# Fitting a helical minibinder to a Nocardia enzyme

A surface that mixes hydrocarbon side chains, exposed backbone and charged groups poses a chemical problem: a binder must cover the nonpolar parts without leaving polar groups buried and unpaired. Such a site occurs on the putative gamma-glutamylcyclotransferase of Nocardia, where an 89-residue minibinder lays two helices across the enzyme's strands and helices.

Target sequence: MFAYGTLQFGPVLEVLLGRTPEMDVAVARGWRVAALPQRLYPGLVAEPGRMAGGLVLRGLTAADWRIIEAFEDPEYDLRPIELIGYEQPVRTFVWSSAVTGNDWLPEVFVSHHLDRYVERTAQWRQERA

Starting binder sequence: MSDEEKRRRKRRRRKFIRWIEDMMDKMYEKILYLFRKALNTDDPEEKEELTEILYEVAKELMDFIEWYEYWEEELEREDEDDDDDWFSR

Computed backbone of the complex, before any changes:
Amino acid sequence: MFAYGTLQFGPVLEVLLGRTPEMDVAVARGWRVAALPQRLYPGLVAEPGRMAGGLVLRGLTAADWRIIEAFEDPEYDLRPIELIGYEQPVRTFVWSSAVTGNDWLPEVFVSHHLDRYVERTAQWRQERA
Amino acid sequence: MSDEEKRRRKRRRRKFIRWIEDMMDKMYEKILYLFRKALNTDDPEEKEELTEILYEVAKELMDFIEWYEYWEEELEREDEDDDDDWFSR
Repeated sequence: MFAYGTLQFGPVLEVLLGRTPEMDVAVARGWRVAALPQRLYPGLVAEPGRMAGGLVLRGLTAADWRIIEAFEDPEYDLRPIELIGYEQPVRTFVWSSAVTGNDWLPEVFVSHHLDRYVERTAQWRQERA
Repeated sequence: MSDEEKRRRKRRRRKFIRWIEDMMDKMYEKILYLFRKALNTDDPEEKEELTEILYEVAKELMDFIEWYEYWEEELEREDEDDDDDWFSR
């Protein structure tokens, strides 16, 4: 899975999946990581001339995928995209709704929101246990 | 904040810092690989593509460096508070 937003952070995955999977840095040509209206998490949208950086999560089980799909906003569309250096398309969550004109700033999320987001994710996970 | 909540937050931040360090190491190795490959290719289109990837990976590394510095300072601040409390016991 290509993670460009909140699922690229090891602490989030630790509480969501019970472990941090193996991760590799990856880049998608022709995509933008956009800030979303009234949401802390971003959306991936097609944009010629842009590049989106992120991480490929490896070794996800069927159970991991069920948890991730249940956790993710239903306005995401899970579909394969091409990543530079990958022979086969890699699945990612493409945003299907409105975006802002601003790029998503991961430094703002990390410094202001990550701790609370990890706590909320852990709570969401416990409520489903 | 309870002592248990402080300890749990501190452990989470330590794990996050270690994860950032591991990812910075991986990005550094990928940058070296991409740079060497870009220097050694004769194909102008491949050289341009490798340079674009290199730039994006370098931008990601810079983000991780900023995150590392921020969270290391936050952890150091928490350690200073604990040391002060320790001496008052």

All structures and binding outcomes here come from computation rather than measurement. Substitutions are always in the binder, and each mutant is built from and compared with the reference, the best design so far.

## K15E + E66L

Binder K15 grazes target E14, and binder E66 grazes target E107. Replacing both is predicted to weaken binding. Neither new residue keeps a steady contact. A glutamate near target E14 may be repelled, although the two effects cannot be separated.

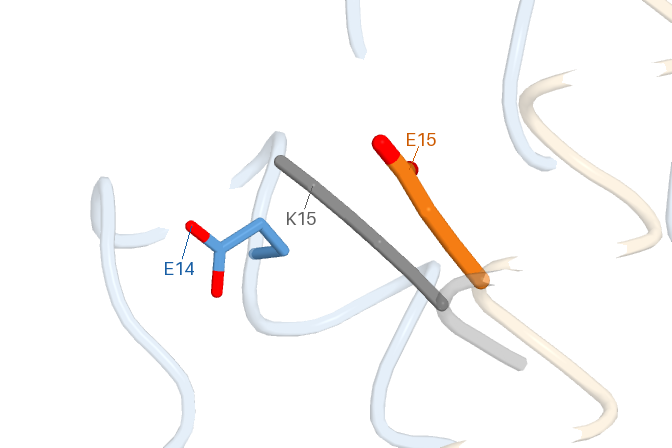
K15E beside target E14, with the old side chain gray, the new one orange and the target's residues blue. Dashes in these pictures mark polar contacts in a single prediction; the description keeps to bonds found in a majority of the models.

## W19F + E49I + W71L + F87R

W19 rests against target Q8, F9, G10, M23 and L55, and W71 against target V110 and D115. E49 brushes target R29 and I84, while F87 has no steady partner. By the model, this mutant is far less likely to bind. It cannot be placed reliably on the target, so contacts offer no explanation.

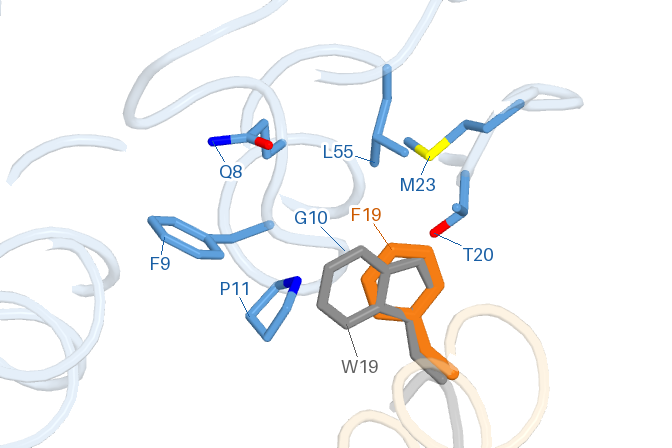
W19F among target Q8, F9, G10, M23 and L55.

## E60M + F64Y

In helix 2, E60 lies on target G53 and hydrogen-bonds to the backbone of G54, while binder F64 makes no lasting contact. Predicted binding is greatly improved, and this mutant becomes the reference. M60 covers target V25, G53 and G54, and Y64 just reaches target Q8 and L55. Methionine plausibly suits the flat glycine surface because it avoids burying a charge, but tyrosine may share the credit.

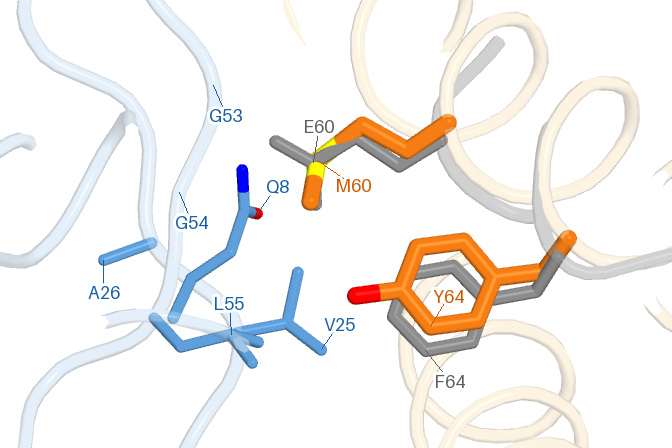
E60M and F64Y with target Q8, V25, G53, G54 and L55.

## E49M + E52R

Both glutamates now form salt bridges with target R29, and E52 also contacts target M51. The pair of substitutions is predicted to be neutral and is not kept. M49 makes only glancing contacts, while R52 touches target M51 and hydrogen-bonds to the backbone of G49. New salt bridges elsewhere, to target E14 and D24, may offset the losses.

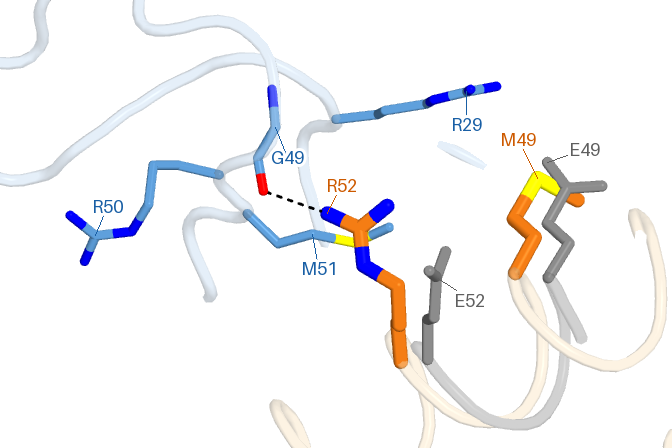
E52R and E49M near target R29, G49 and M51.

## R12N + Y64V

In helix 1, R12 pairs with target D115 and E119 and leans on V118. Binder Y64 skims target Q8 and L55. Predicted binding is reduced. Neither shorter replacement holds a contact, so lost reach at either position is a likely cause.

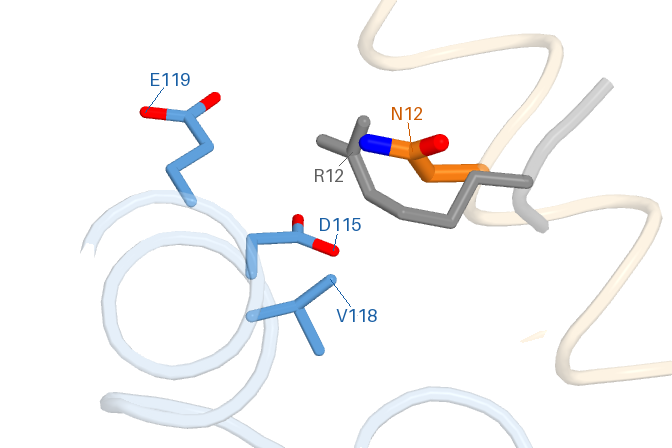
R12N facing target D115, V118 and E119.

## M23I + E52F + Y64L + Y70I

Binder M23 meets target M23 and L55, E52 pairs with target R29, Y64 lies lightly on target Q8 and L55, and Y70 hydrogen-bonds to the backbone of target S111. The combination is predicted to be strongly deleterious. I23 keeps its partners and F52 touches target M51, but the salt bridge and hydrogen bond disappear, and L64 has no steady contact. Losing these polar links probably contributes.

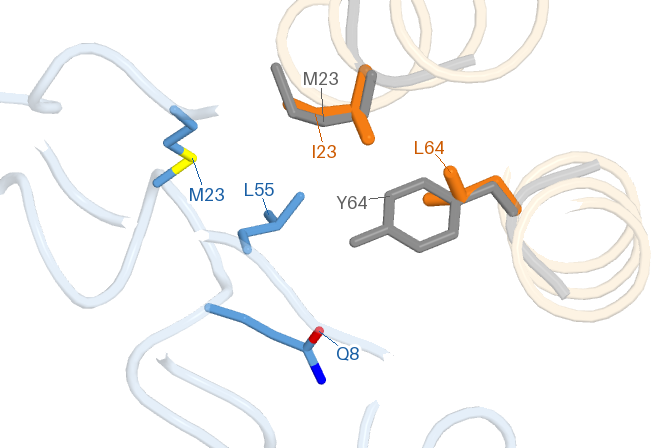
M23I and Y64L with target Q8, M23 and L55.

## R12L + F16P + E52S + M60V

R12 and E52 supply salt bridges, F16 sits among target P11, V110 and L114, and M60 covers target V25, G53 and G54. These substitutions are predicted to weaken binding sharply, and no dependable bound structure emerges. Proline is a natural suspect because it interrupts a helix's backbone hydrogen bonds, though its effect is not isolated.

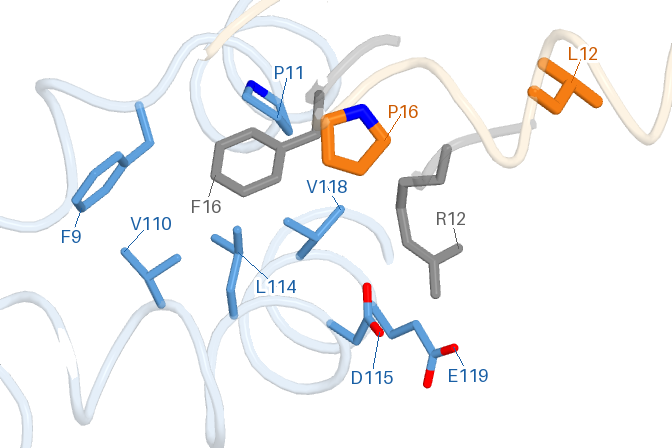
F16P and R12L, overlaid on the reference's pose, near target P11, V110, L114, D115 and E119.

## F16H + K26R + K30W + V57L

F16 contacts target P11, V110 and L114, K26 engages target E22 and M23, and both K30 and V57 touch target V25. Predicted binding is much reduced. R26 switches its salt bridge to target D24, and W30 and L57 reach target V27. H16 retains only target P11, suggesting that a smaller, polar ring fits this hydrophobic patch poorly, although the other changes may also matter.

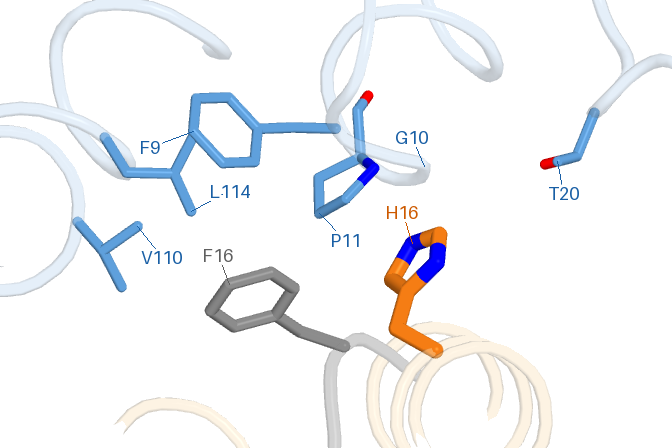
F16H among target F9, P11, V110 and L114.

## R13T + D42S + W67M + E76A

R13 pairs with target D115, and W67 spans target F9, P106, E107 and V110. Binder D42 and E76 lack steady partners. Predicted binding is essentially unchanged, so the reference stands. T13 loses the salt bridge, but M67 still covers target F9 and V110. New interactions, including a hydrogen bond from Y64 to target Q8, may compensate.

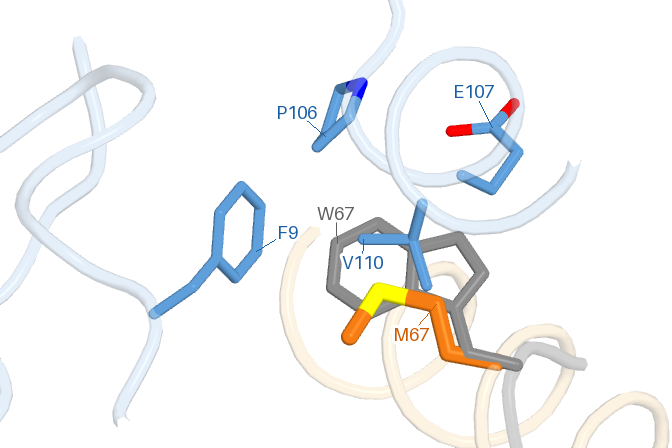
W67M with target F9, P106, E107 and V110.

## R12M + R13M + I53V + M60E

Both arginines pair with target D115, I53 contacts target V27 and I84, and M60 lies over target V25, G53 and G54. The model finds this mutant less likely to bind. V53 keeps its partners, but the arginines' salt bridges vanish, and E60 trades contact with target V25 for its old hydrogen bond. This is consistent with a preference for methionine at position 60, without proving it.

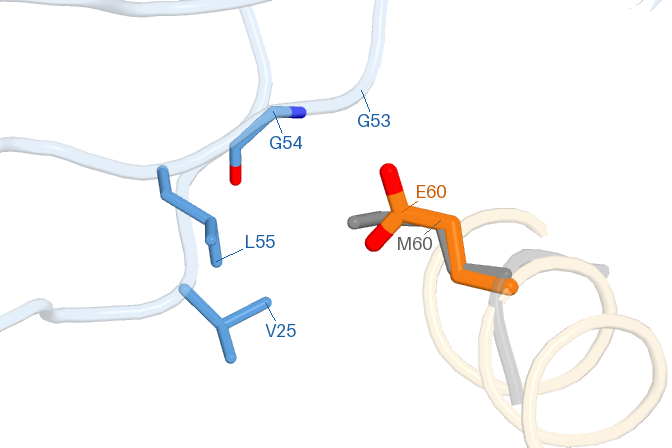
M60E over target V25, G53, G54 and L55.

## W19F

Here W19, which contacts target Q8, F9, G10, M23 and L55, is replaced alone. The substitution is predicted to be neutral and is not adopted. F19 keeps target F9, G10 and M23, so a single ring appears sufficient. W19F by itself therefore seems unlikely to explain the earlier result for W19F + E49I + W71L + F87R.

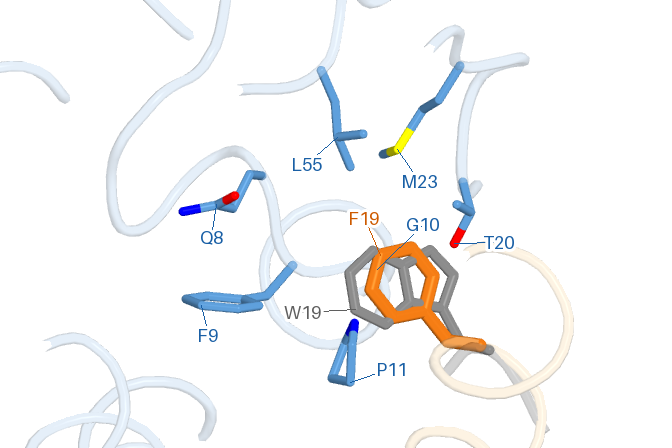
W19F beside target Q8, F9, G10, M23 and L55.

## I53A

I53, in helix 2, presses against target V27 and I84. Alanine is predicted to strengthen binding and is carried forward. A53 still touches target V27, while E49 reaches target I84 and K30 regains a hydrogen bond to the backbone of target V25. The smaller side chain may let the helices settle better, despite losses that include the salt bridge from E52 to target R29.

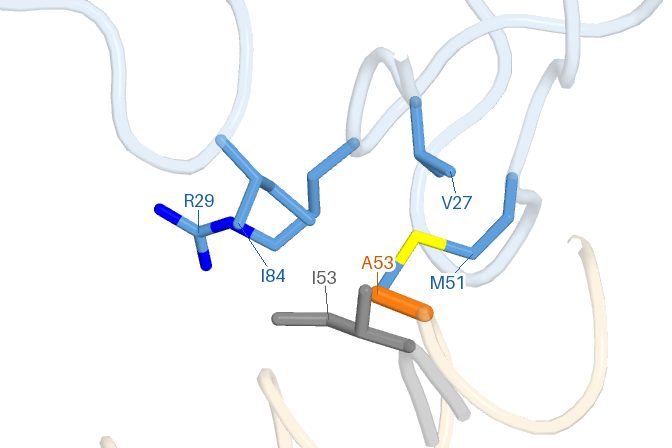
I53A near target V27, R29, M51 and I84.

## R12L + R13A + W19F + K30E

R12 now pairs with target E119, and R13 with target D115. W19 occupies its patch around target F9, and K30 bonds to the backbone of target V25. Together the substitutions are predicted to be beneficial, and all four enter the reference.

L12 nestles against target P11, L114 and D115. A13 has no steady contact, but binder R9 takes over the salt bridge to target D115. F19 keeps most of tryptophan's partners, and E30 touches target V25 without the hydrogen bond. Leucine may extend the hydrophobic cluster around binder F16, though no single substitution can claim the gain.

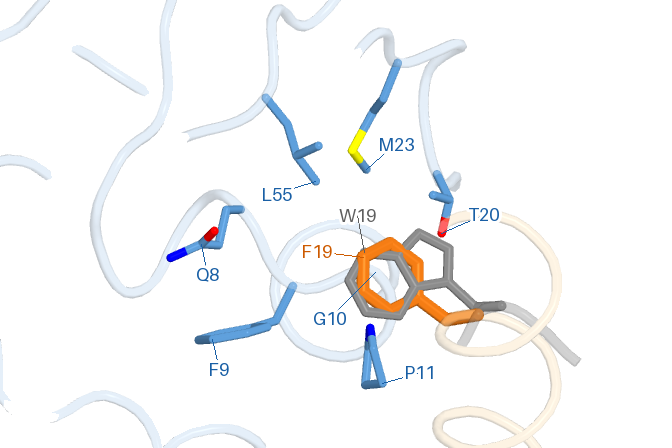
W19F with target F9, G10, P11, M23 and L55.

## L12R + E56D

L12 contacts target P11, L114 and D115, while E56 lies along target V27 and M51. Predicted binding is greatly reduced. R12 recovers its salt bridge to target E119, and D56 keeps its partners while adding a hydrogen bond to the backbone of target G53. These gains may not repay the loss of leucine's packing or the cost of drawing a carboxylate closer to the surface.

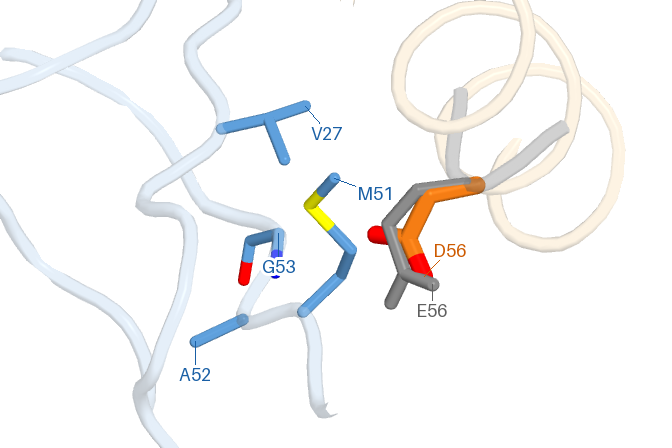
E56D beside target V27, M51, A52 and G53.

## F16G + E49L + L50F + E56D

F16 is surrounded by target F9, P11, V110 and L114. E49 contacts target R29 and I84, L50 grazes target I84, and E56 meets target V27 and M51. This mutant is much less likely to bind, by the model. L49 and F50 both contact target I84, and D56 again bonds to target G53 but loses V27. Binder G16 scarcely reaches target P11. Glycine probably leaves a cavity and loosens helix 1, although E56D also remains suspect.

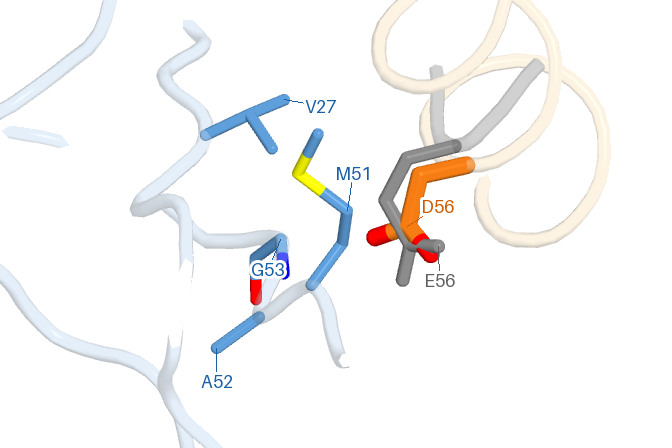
E56D with target V27, M51, A52 and G53.

## W67L + W71L

W67 spreads over target F9, P106, E107 and V110, whereas W71 now only brushes target V110 and L114. The double substitution is predicted to be deleterious. L67 keeps only target E107 and V110, and L71 has no steady contact. Methionine at position 67 retained target F9 in a neutral mutant, so reaching that ring may matter, though the loss of W71 could contribute.

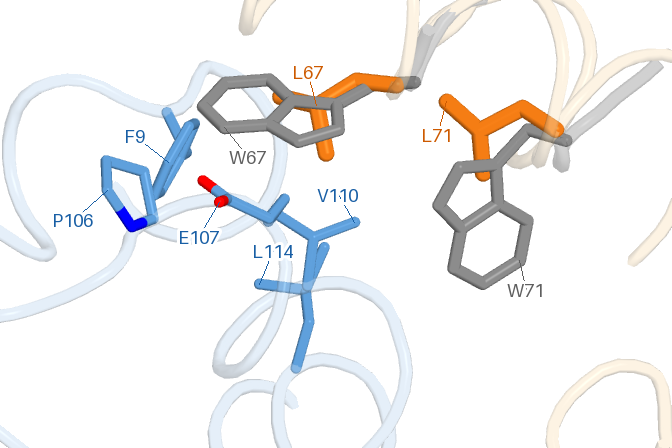
W67L and W71L near target F9, P106, E107, V110 and L114.

## Y28K

Y28, in helix 1, has no steady contact with the target. Lysine leaves predicted binding about the same and is not retained. It finds no partner either, which probably explains the indifference.

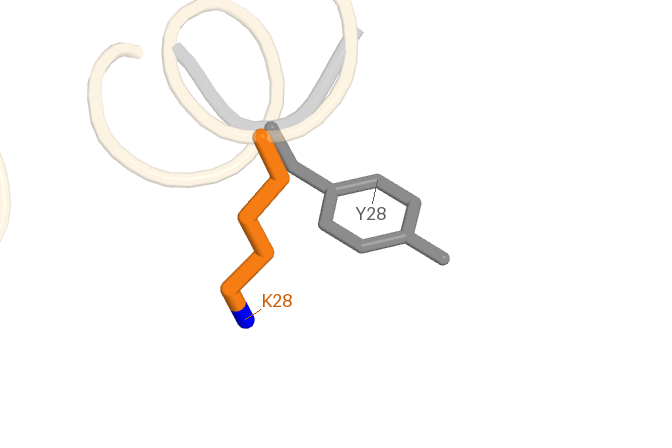
Y28K, with no target residue close enough to be drawn.

## The resulting design and its site

The best design carries E60M + F64Y, I53A and R12L + R13A + W19F + K30E. Its interface is modelled with confidence, and its predicted binding is far better than that of the starting binder.

Final binder sequence: MSDEEKRRRKRLARKFIRFIEDMMDKMYEEILYLFRKALNTDDPEEKEELTEALYEVAKMLMDYIEWYEYWEEELEREDEDDDDDWFSR

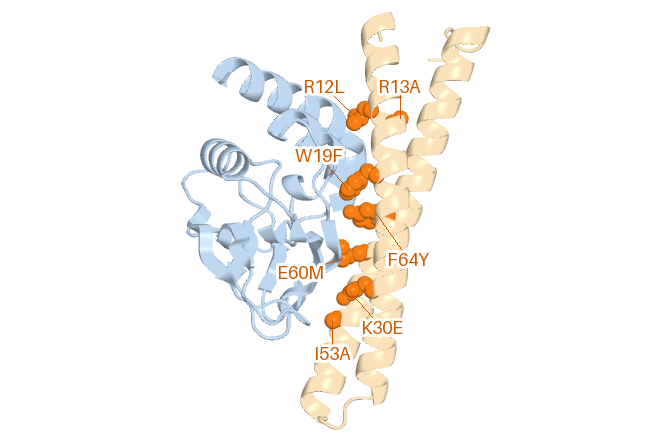
The final complex, with the target pale blue, the binder pale orange and side chains that differ from the start as orange spheres.

The predictions favor a hydrophobic face on helix 1: leucine at position 12 and phenylalanine at 16 against target P11 and L114, with either phenylalanine or tryptophan at 19. On helix 2 they favor small alanine at 53, methionine at 60 over the target's glycines (introduced with tyrosine at 64), and a nonpolar side chain at 67 long enough to reach target F9. Polar links surround this core, joining binder R9 to target D115, binder K26 to target E22 and D24, binder E52 to target R29, and binder Y70 to the backbone of target S111.

The predictions argue against proline, glycine or histidine at 16, aspartate at 56, glutamate at 60, and leucines at both 67 and 71. Each of these warnings rests on combined substitutions, so they remain inferences. Overall, the model favors well-fitted nonpolar packing at this site, and an added hydrogen bond or salt bridge does not reliably make up for losing it.